# Designing a nanobody against a TfoX N-terminal domain-containing protein

The target was a TfoX N-terminal domain-containing protein from Bacteroidota.

Target sequence: MTAAETQFDAMAQALEGAEDVTRGKLFGHPSLQVKGKAFALRYHDELVFKLGRSRVDDLLATHPEAVRFDPSGKGRAMKDWLHVPLSLGVDWLAWAESARKFVHDHA

Starting nanobody, numbered sequentially along the chain: QVQLVESGGGSVQAGGSLRLSCAASGQTFSIRSMGWFRQAPGKEREGVAALNLVGGSTYYADSVKGRFTVSLDNAKNTVYLQMNSLKPEDTALYYCAADDLDINDLEYAELFEYWGQGTQVTVSA

Structure prediction before any mutation:
């Protein structure tokens, strides 16, 4: 089990206690969903969060290791989604909850 | 390289029907999603209908559910959009799009790599 798989499972276990969080897939990758919409995703060995464009822009300015999520790898990055290397060592559960709230409030 | 060619657009009175076709050619073996988008003058492009070719799932905008049906002819690499009970607000330039990702929703228009030139649909009151 990779570090990303371990961290994703930990976030899922913590958040599935909330009434409306479920597991699913987005673009063929494991995801966490609220109201049927994905807010977090395990992309290979890294984590991806739907935080909204304003928050993503702020985090890119302060975390140069993060990038906008480009699921195809063809330069069509998604403005609301932040792709985060595990080495960044942030509070993953807090970021997952922030993403859940964003998606819940904009669903 | 994939080329998409739409056809079947035209003018129709409200309540009428049209069927749009989108023929795909070229290196189509990798295509996993196809969809229909539309853009009315002065408005942003919006998703209308999509078909995930891997699982056969279909997705529709709320404004067209029950009136539009997307379908696939695998033998011809052609996707259709059957548009029934047309309304003046359906007037738009309709585009076909395709991509090699498993796209599960209409909100991800920016992910589609291949686009047709569009076919005009005009619905008069």
């Amino acid at each position: 089990m990779t570090a990303a798989e371990t961290q994703f499972d930990a976030m899922a276990q913590a958040l599935e206690g909330a009434e409306d969080v479920t597991r699913g897939k987005l673009f063929g990758h494991p995801s966490l969903q609220v109201k049927g919409k994905a807010f977090a995703l395990r992309y290979h060995d890294e984590l991806v969060f739907k935080l909204g464009r304003s928050r993503v822009d702020d985090l890119l300015a302060t975390h140069p290791e993060a990038v906008r999520f480009d699921p195809s790898g063809k330069g069509r990055a998604m403005k609301d989604w932040l792709h985060v290397p595990l080495s960044l060592g942030v509070d993953w559960l807090a970021w997952a909850e922030s993403a859940r709230k964003f998606v819940h409030d904009h669903a | 390289q994939v080329q998409l060619v739409e056809s079947g657009g035209g003018s129709v009175q409200a309540g009428g029907s049209l069927r749009l076709s989108c023929a795909a050619s070229g290196q189509t073996f990798s295509i996993r999603s196809m969809g229909w988008f539309r853009q009315a003058p002065g408005k942003e492009r919006e998703g209308v209908a999509a078909l995930n070719l891997v699982g056969g799932s279909t997705y529709y905008a709320d404004s067209v559910k029950g009136r539009f049906t997307v379908s696939l002819d695998n033998a011809k690499n052609t996707v259709y959009l059957q548009m029934n009970s047309l309304k003046p607000e359906d007037t738009a330039l309709y585009y076909c799009a395709a991509d090699d990702l498993d796209i599960n929703d209409l909100e991800y228009a920016e992910l589609f790599e291949y686009w047709g030139q569009g076919t005009q649909v005009t619905v008069s009151a």

All structures and effects on binding were computed by a model, and none was measured.

## CDR3 and the target's nonpolar residues

The first variant carried two mutations in the binder's CDR3 loop, L to F at position 101 and E to D at position 113. L101 had packed against target P71 and S72, while E113 had formed a salt bridge with target K74 and rested against R76. The pair was predicted to be deleterious, and the starting design remained the parent sequence. The model could not place the variant reliably, and either the bulkier ring or the shorter acid could have been responsible.

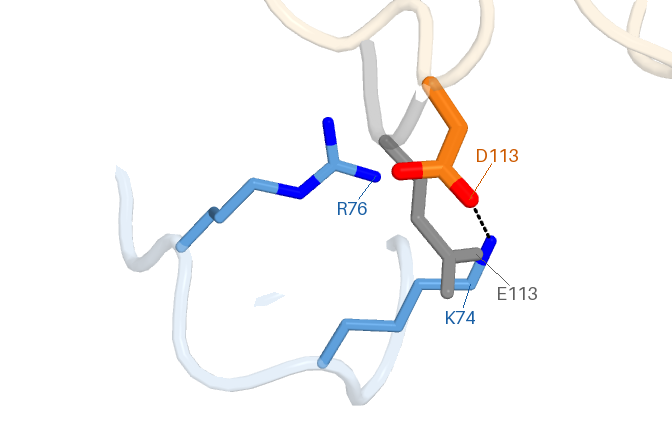
E to D at position 113 near target K74 and R76, with the old side chain gray, the new one orange and target residues blue, as in all the close-ups. The close-ups each come from a single predicted structure, whose polar contacts are dashed; the text counts only contacts that most of the models share.

Next came Y to I at position 108, where the tyrosine had lain against target L26, F27 and M78. This variant ranked worse and had no dependable pose. Isoleucine is hydrophobic too, but its short, branched side chain probably could not cover the same surface as a flat ring.

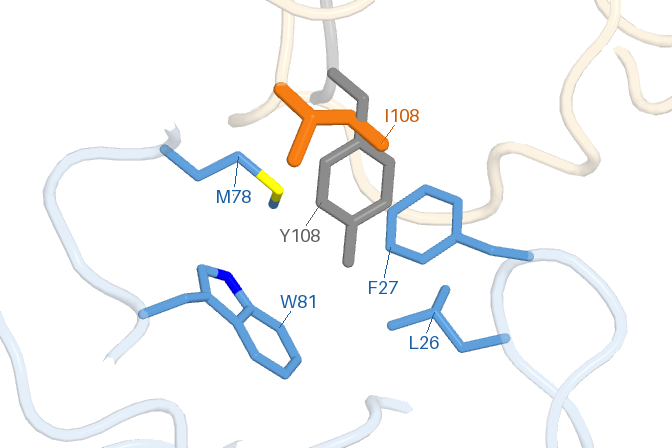
Y to I at position 108, with target L26, F27, M78 and W81.

The L to F mutation at position 101 was then made alone, again replacing the leucine beside target P71 and S72. It was predicted to weaken binding, and the binder's placement was uncertain. Phenylalanine may be too large or rigid for this spot. It could have accounted for the first result, so the effect of D113 remained unknown.

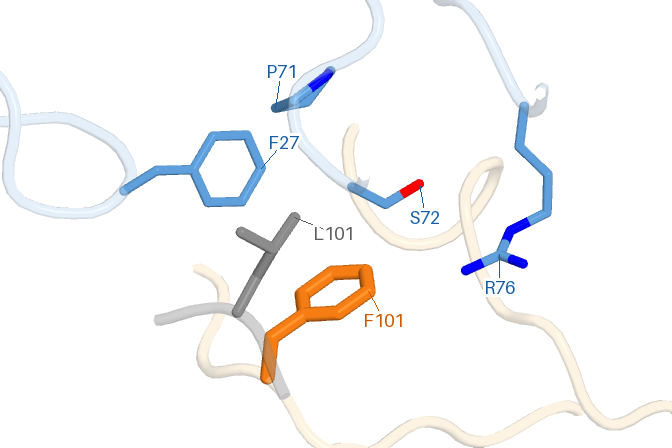
L to F at position 101, with target F27, P71, S72 and R76.

The mutation A to I at position 109 altered a residue with no persistent target contact. The modelled interface improved, and this variant became the parent sequence. I109 made no lasting contact either, but binder D102 now packed against target G28. The contacts did not explain the gain well; the larger side chain may have acted indirectly by shaping CDR3.

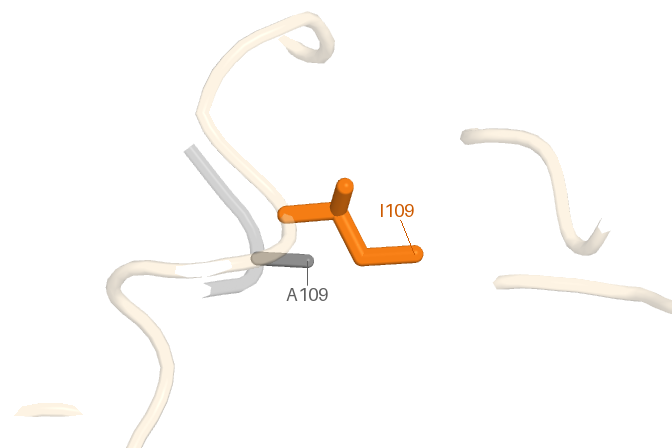
A to I at position 109, with no target residue close enough to be drawn.

On this background, Y to M at position 108 replaced the ring touching target L26, F27 and M78 with a flexible chain. By the model, the variant was far less likely to bind, and no clear binding geometry emerged. Methionine has more reach than isoleucine, so the two results suggested that length and hydrophobicity could not substitute for tyrosine's shape or hydroxyl group.

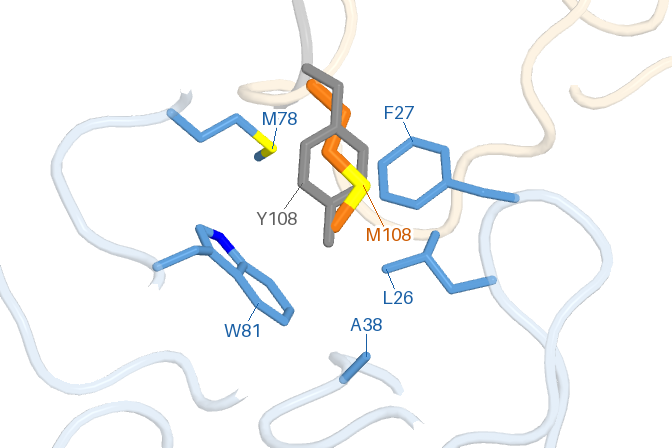
Y to M at position 108, with target L26, F27, A38, M78 and W81.

## Polar contacts and the site around target R76

The next variant combined L to S at position 101 with N to D at position 104. L101 had contacted target P71 and S72, and N104 had hydrogen-bonded to the backbone of target K25. The variant ranked far worse and could not be positioned with confidence. Serine would offer proline little nonpolar surface, while aspartate would add a charge, but this comparison could not separate their effects.

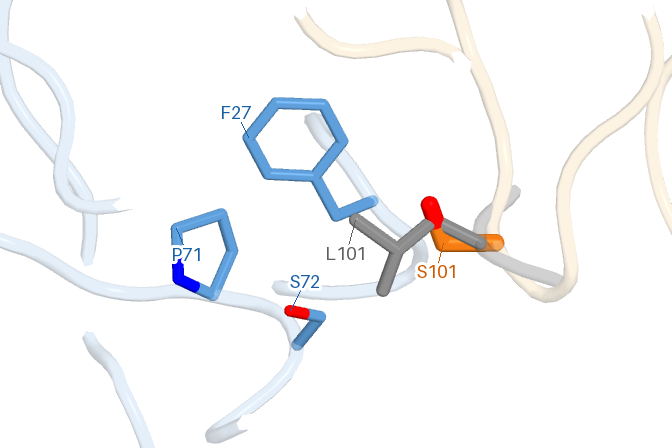
L to S at position 101, laid onto the earlier design's pose, with target F27, P71 and S72.

Two aromatic residues were introduced together, by D to F at position 102 and L to Y at position 111. D102 had packed against target F27 and G28 and shared a backbone-to-backbone hydrogen bond with F27. L111 had touched target F27, P71 and M78, with its backbone bonded to R76. The combination was predicted to weaken binding and left the pose unresolved. Loss of the acid or a poor fit of either ring might have been the cause.

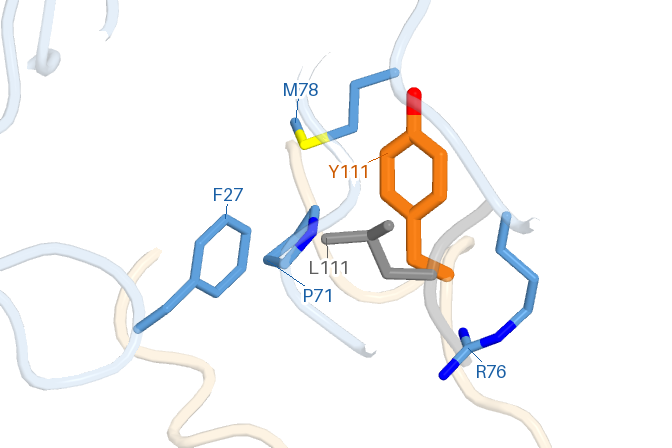
L to Y at position 111, with target F27, P71, R76 and M78.

A single mutation, L to T at position 111, then replaced the same leucine among target F27, P71 and M78. The model judged this variant less likely to bind and offered no trustworthy complex. Threonine keeps the backbone groups that bonded to target R76, so the likelier problem was a side chain too small and polar for its neighbours.

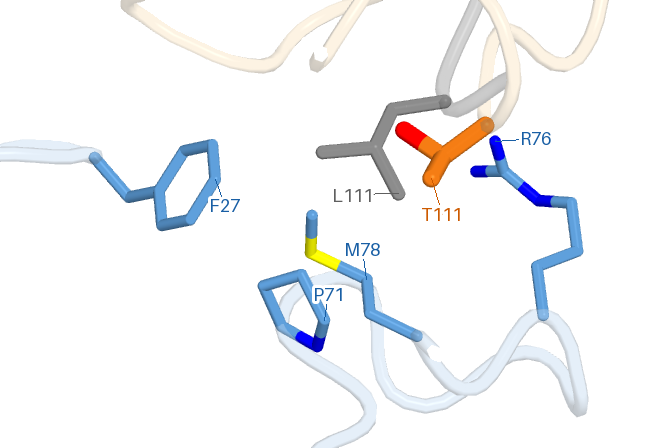
L to T at position 111, with target F27, P71, R76 and M78.

Binder D105 had both packed against target K37 and formed a salt bridge with it. The mutation D to I at position 105 was predicted to be strongly deleterious, with no settled pose. Isoleucine could in principle lie along the lysine's hydrocarbon chain, but it cannot pair with the charged tip, which suggested that the salt bridge mattered.

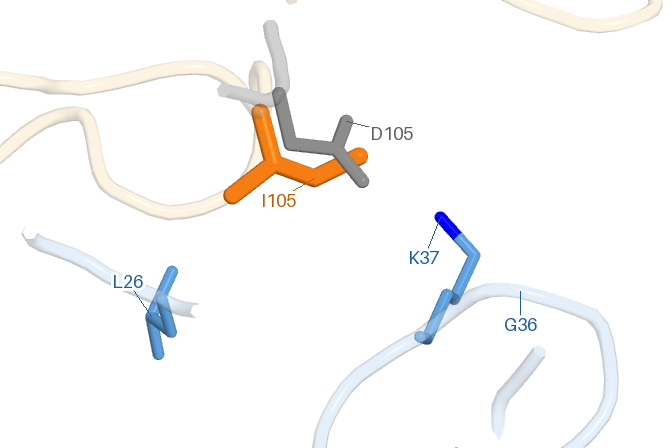
D to I at position 105, with target L26, G36 and K37.

Neighbouring residues were changed next, E to M at position 110 and L to W at position 111. E110 had only grazed target R76, whereas L111 had packed against target F27, P71 and M78 and bonded to R76 through its backbone. The pair was predicted to be beneficial, and both mutations entered the parent sequence.

M110 had no consistent target contact. W111 kept the backbone bond, packed against target M78 and added a side-chain hydrogen bond to the R76 backbone. Binder D102 traded its packing on target G28 for a hydrogen bond to that residue's backbone, and binder I103 stopped packing on target F27. Tryptophan's broad ring and NH donor plausibly suited this partly polar site, although neither mutation was tested alone.

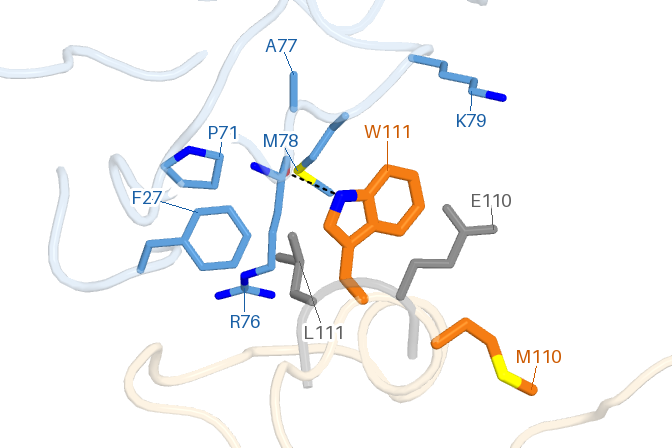
L to W at position 111 and E to M at position 110, with target F27, P71, R76, A77, M78 and K79.

## Around target L26, K37 and K50

The mutation Y to L at position 108 again removed the ring from target L26, F27 and M78. The modelled interface deteriorated sharply, and the binder's orientation became uncertain. Leucine lacks both a flat face and a polar tip, and either could explain why it fared poorly, as isoleucine and methionine had.

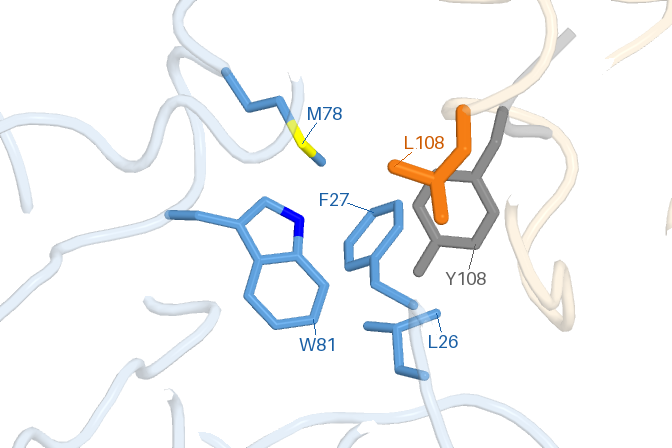
Y to L at position 108, with target L26, F27, M78 and W81.

The N to D mutation at position 104 was now made on its own. In the parent sequence, N104 had packed against target L26 and hydrogen-bonded to the K25 backbone. The mutation was predicted to strengthen binding greatly and was carried forward.

D104 stayed against target L26 but bonded to the backbone of target A38 instead. Binder D102 exchanged its backbone-to-backbone bond with target F27 for one made through its side chain, binder D105 gained packing on target K37, and binder E107 came close to the like-charged target D80. A carboxylate accepts hydrogen bonds well from backbone NH groups and may also have benefited from the nearby lysines. In hindsight, S101 was the likelier liability in the earlier double mutant, though the parent sequence had since changed.

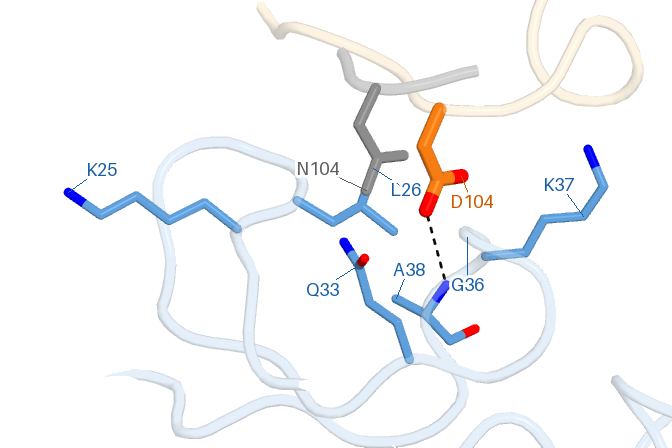
N to D at position 104, with target K25, L26, Q33, G36, K37 and A38.

Binder E107 now had a salt bridge with target K50 as well as an acidic neighbour in target D80. With E to Y at position 107, the variant ranked far worse and yielded no credible pose. Any relief from repulsion was apparently outweighed by losing the salt bridge or having to accommodate a ring.

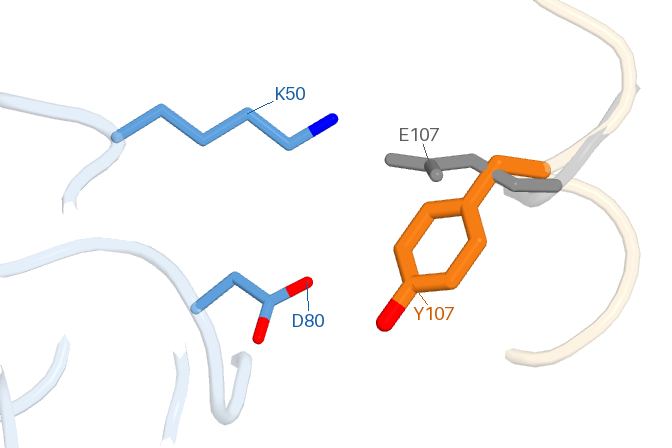
E to Y at position 107, laid onto the earlier design's pose, with target K50 and D80.

## Along the target's F27 loop

The mutation D to S at position 102 shortened a side chain that had packed against target F27 and hydrogen-bonded to the backbones of F27 and G28. It was predicted to weaken binding greatly. S102 only brushed those residues, and the disturbance spread. Binder D104 switched its bond from the target's A38 backbone to that of F27, and binder Y108 lost a hydrogen bond to target K50. Binder E107 moved away from target D80 and gained a salt bridge with K37, evidently without compensating. The aspartate probably helped hold this stretch of CDR3 in register.

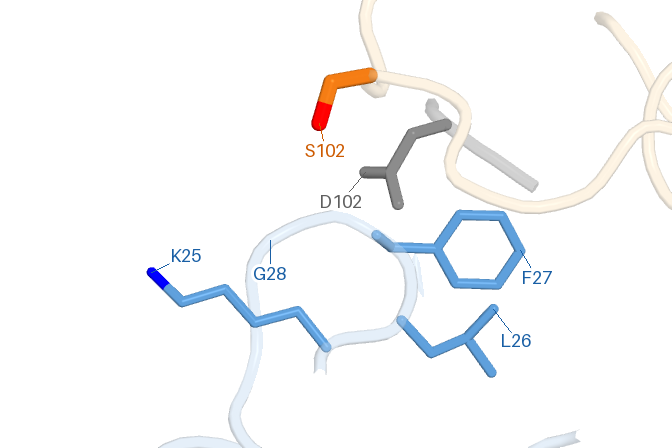
D to S at position 102, with target K25, L26, F27 and G28.

Another variant paired Y to V at position 108 with Y to I at position 114. In the current parent sequence, Y108 had packed against target L26, F27 and M78 and hydrogen-bonded to K50 and W81, while Y114 had made only marginal contact with target K74. The variant was far less likely to bind, by the model, and its placement was unreliable. Earlier results pointed to V108 as the main cause, but I114 could have contributed.

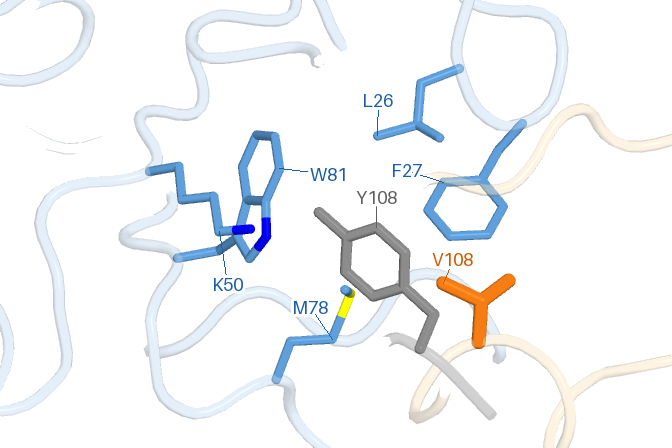
Y to V at position 108, with target L26, F27, K50, M78 and W81.

The mutations D to G at position 102 and Y to F at position 114 were then combined. D102 had bonded to the backbone of target F27 and G28, and Y114 had sat at the fringe of target K74. Together they were predicted to be strongly deleterious, leaving no well-defined complex. Glycine removes the bonding side chain and loosens the loop, making it the more plausible cause, although F114 was not isolated.

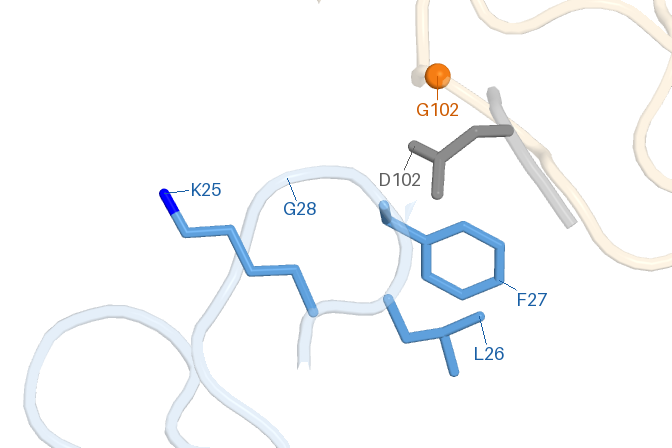
D to G at position 102, with target K25, L26, F27 and G28.

The mutation D to F at position 104 replaced the acid that had rested on target L26 and bonded to the A38 backbone. The modelled interface deteriorated severely, and no convincing pose was found. Phenylalanine's ring cannot make the backbone hydrogen bonds available to asparagine or aspartate, and it may also have crowded the site.

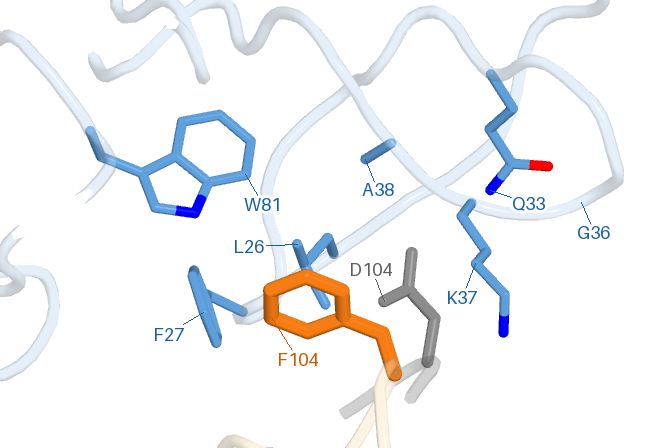
D to F at position 104, laid onto the earlier design's pose, with target L26, F27, Q33, G36, K37, A38 and W81.

With Y to H at position 108, a different ring replaced the one that had packed against target L26, F27 and M78 and bonded to K50 and W81. This variant ranked far worse, and its geometry remained in doubt. Histidine is aromatic and can form hydrogen bonds, but it is smaller and more polar. The site seemed to need tyrosine's particular combination of surface and reach.

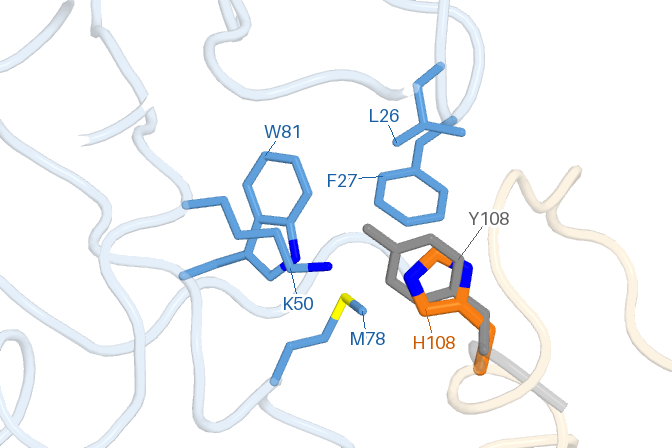
Y to H at position 108, with target L26, F27, K50, M78 and W81.

The mutation D to T at position 102 put a branched alcohol in place of the acid that had packed on target F27 and bonded to the F27 and G28 backbones. Predicted binding was much weaker. T102 made only a backbone-to-backbone hydrogen bond with target F27, and binder E107 again moved away from target D80. As with serine, a hydroxyl apparently could not replace a carboxylate able to engage adjacent backbone groups.

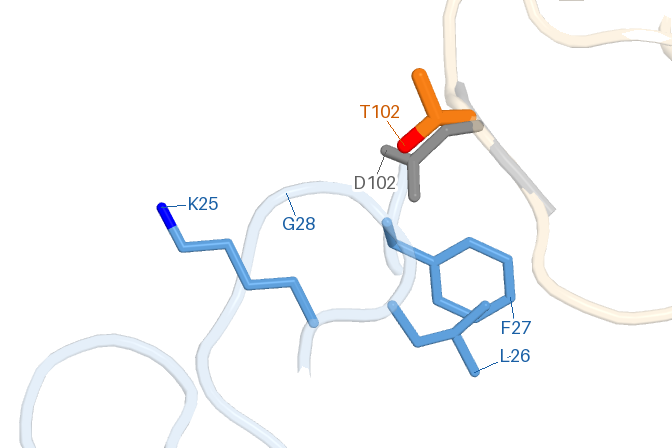
D to T at position 102, with target K25, L26, F27 and G28.

## The resulting design and the target's preferences

The best design carried A to I at position 109, E to M at position 110, L to W at position 111 and N to D at position 104. It ranked far better than the starting nanobody, and its interface was predicted with confidence.

Final sequence: QVQLVESGGGSVQAGGSLRLSCAASGQTFSIRSMGWFRQAPGKEREGVAALNLVGGSTYYADSVKGRFTVSLDNAKNTVYLQMNSLKPEDTALYYCAADDLDIDDLEYIMWFEYWGQGTQVTVSA

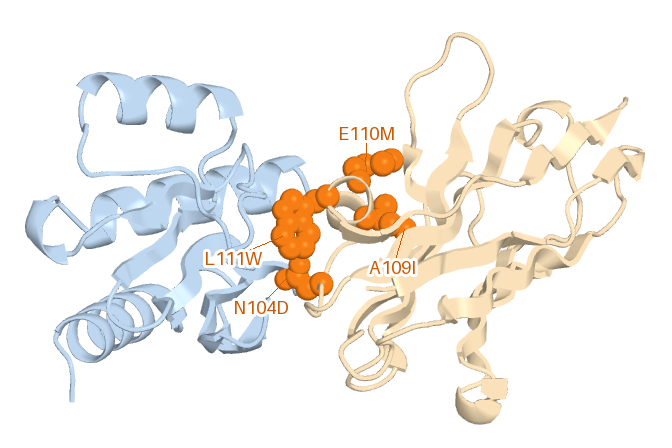
The whole final complex, with the target pale blue, the binder pale orange and the side chains that differ from the start as orange spheres.

The predictions favored a CDR3 with a few well-fitted hydrophobic side chains among many acids. Binder Y108 covered target L26, F27 and M78 while bonding to K50 and W81, and no tested replacement matched it. Leucine suited position 101, against target F27, P71 and S72. In the final model, binder W111 packed against target P71, S72, R76 and M78 and bonded to R76, though it shared the credit with M110. Binder I109 appeared to help indirectly.

Aspartate was favored at binder positions 102 and 104, where it bonded to the target backbone at F27 and G28, and at A38, respectively. Acids were also favored at position 105, facing target K37, and position 107, facing target K50 despite the nearby D80. Binder D99, D100 and E113 formed further salt bridges with target K74 and R76, but their individual importance was not tested.

The predictions argued against replacing the acids at binder positions 102, 104, 105 and 107 with uncharged residues, substituting aliphatic residues or histidine for Y108, placing phenylalanine at 101, or shrinking 111 to threonine.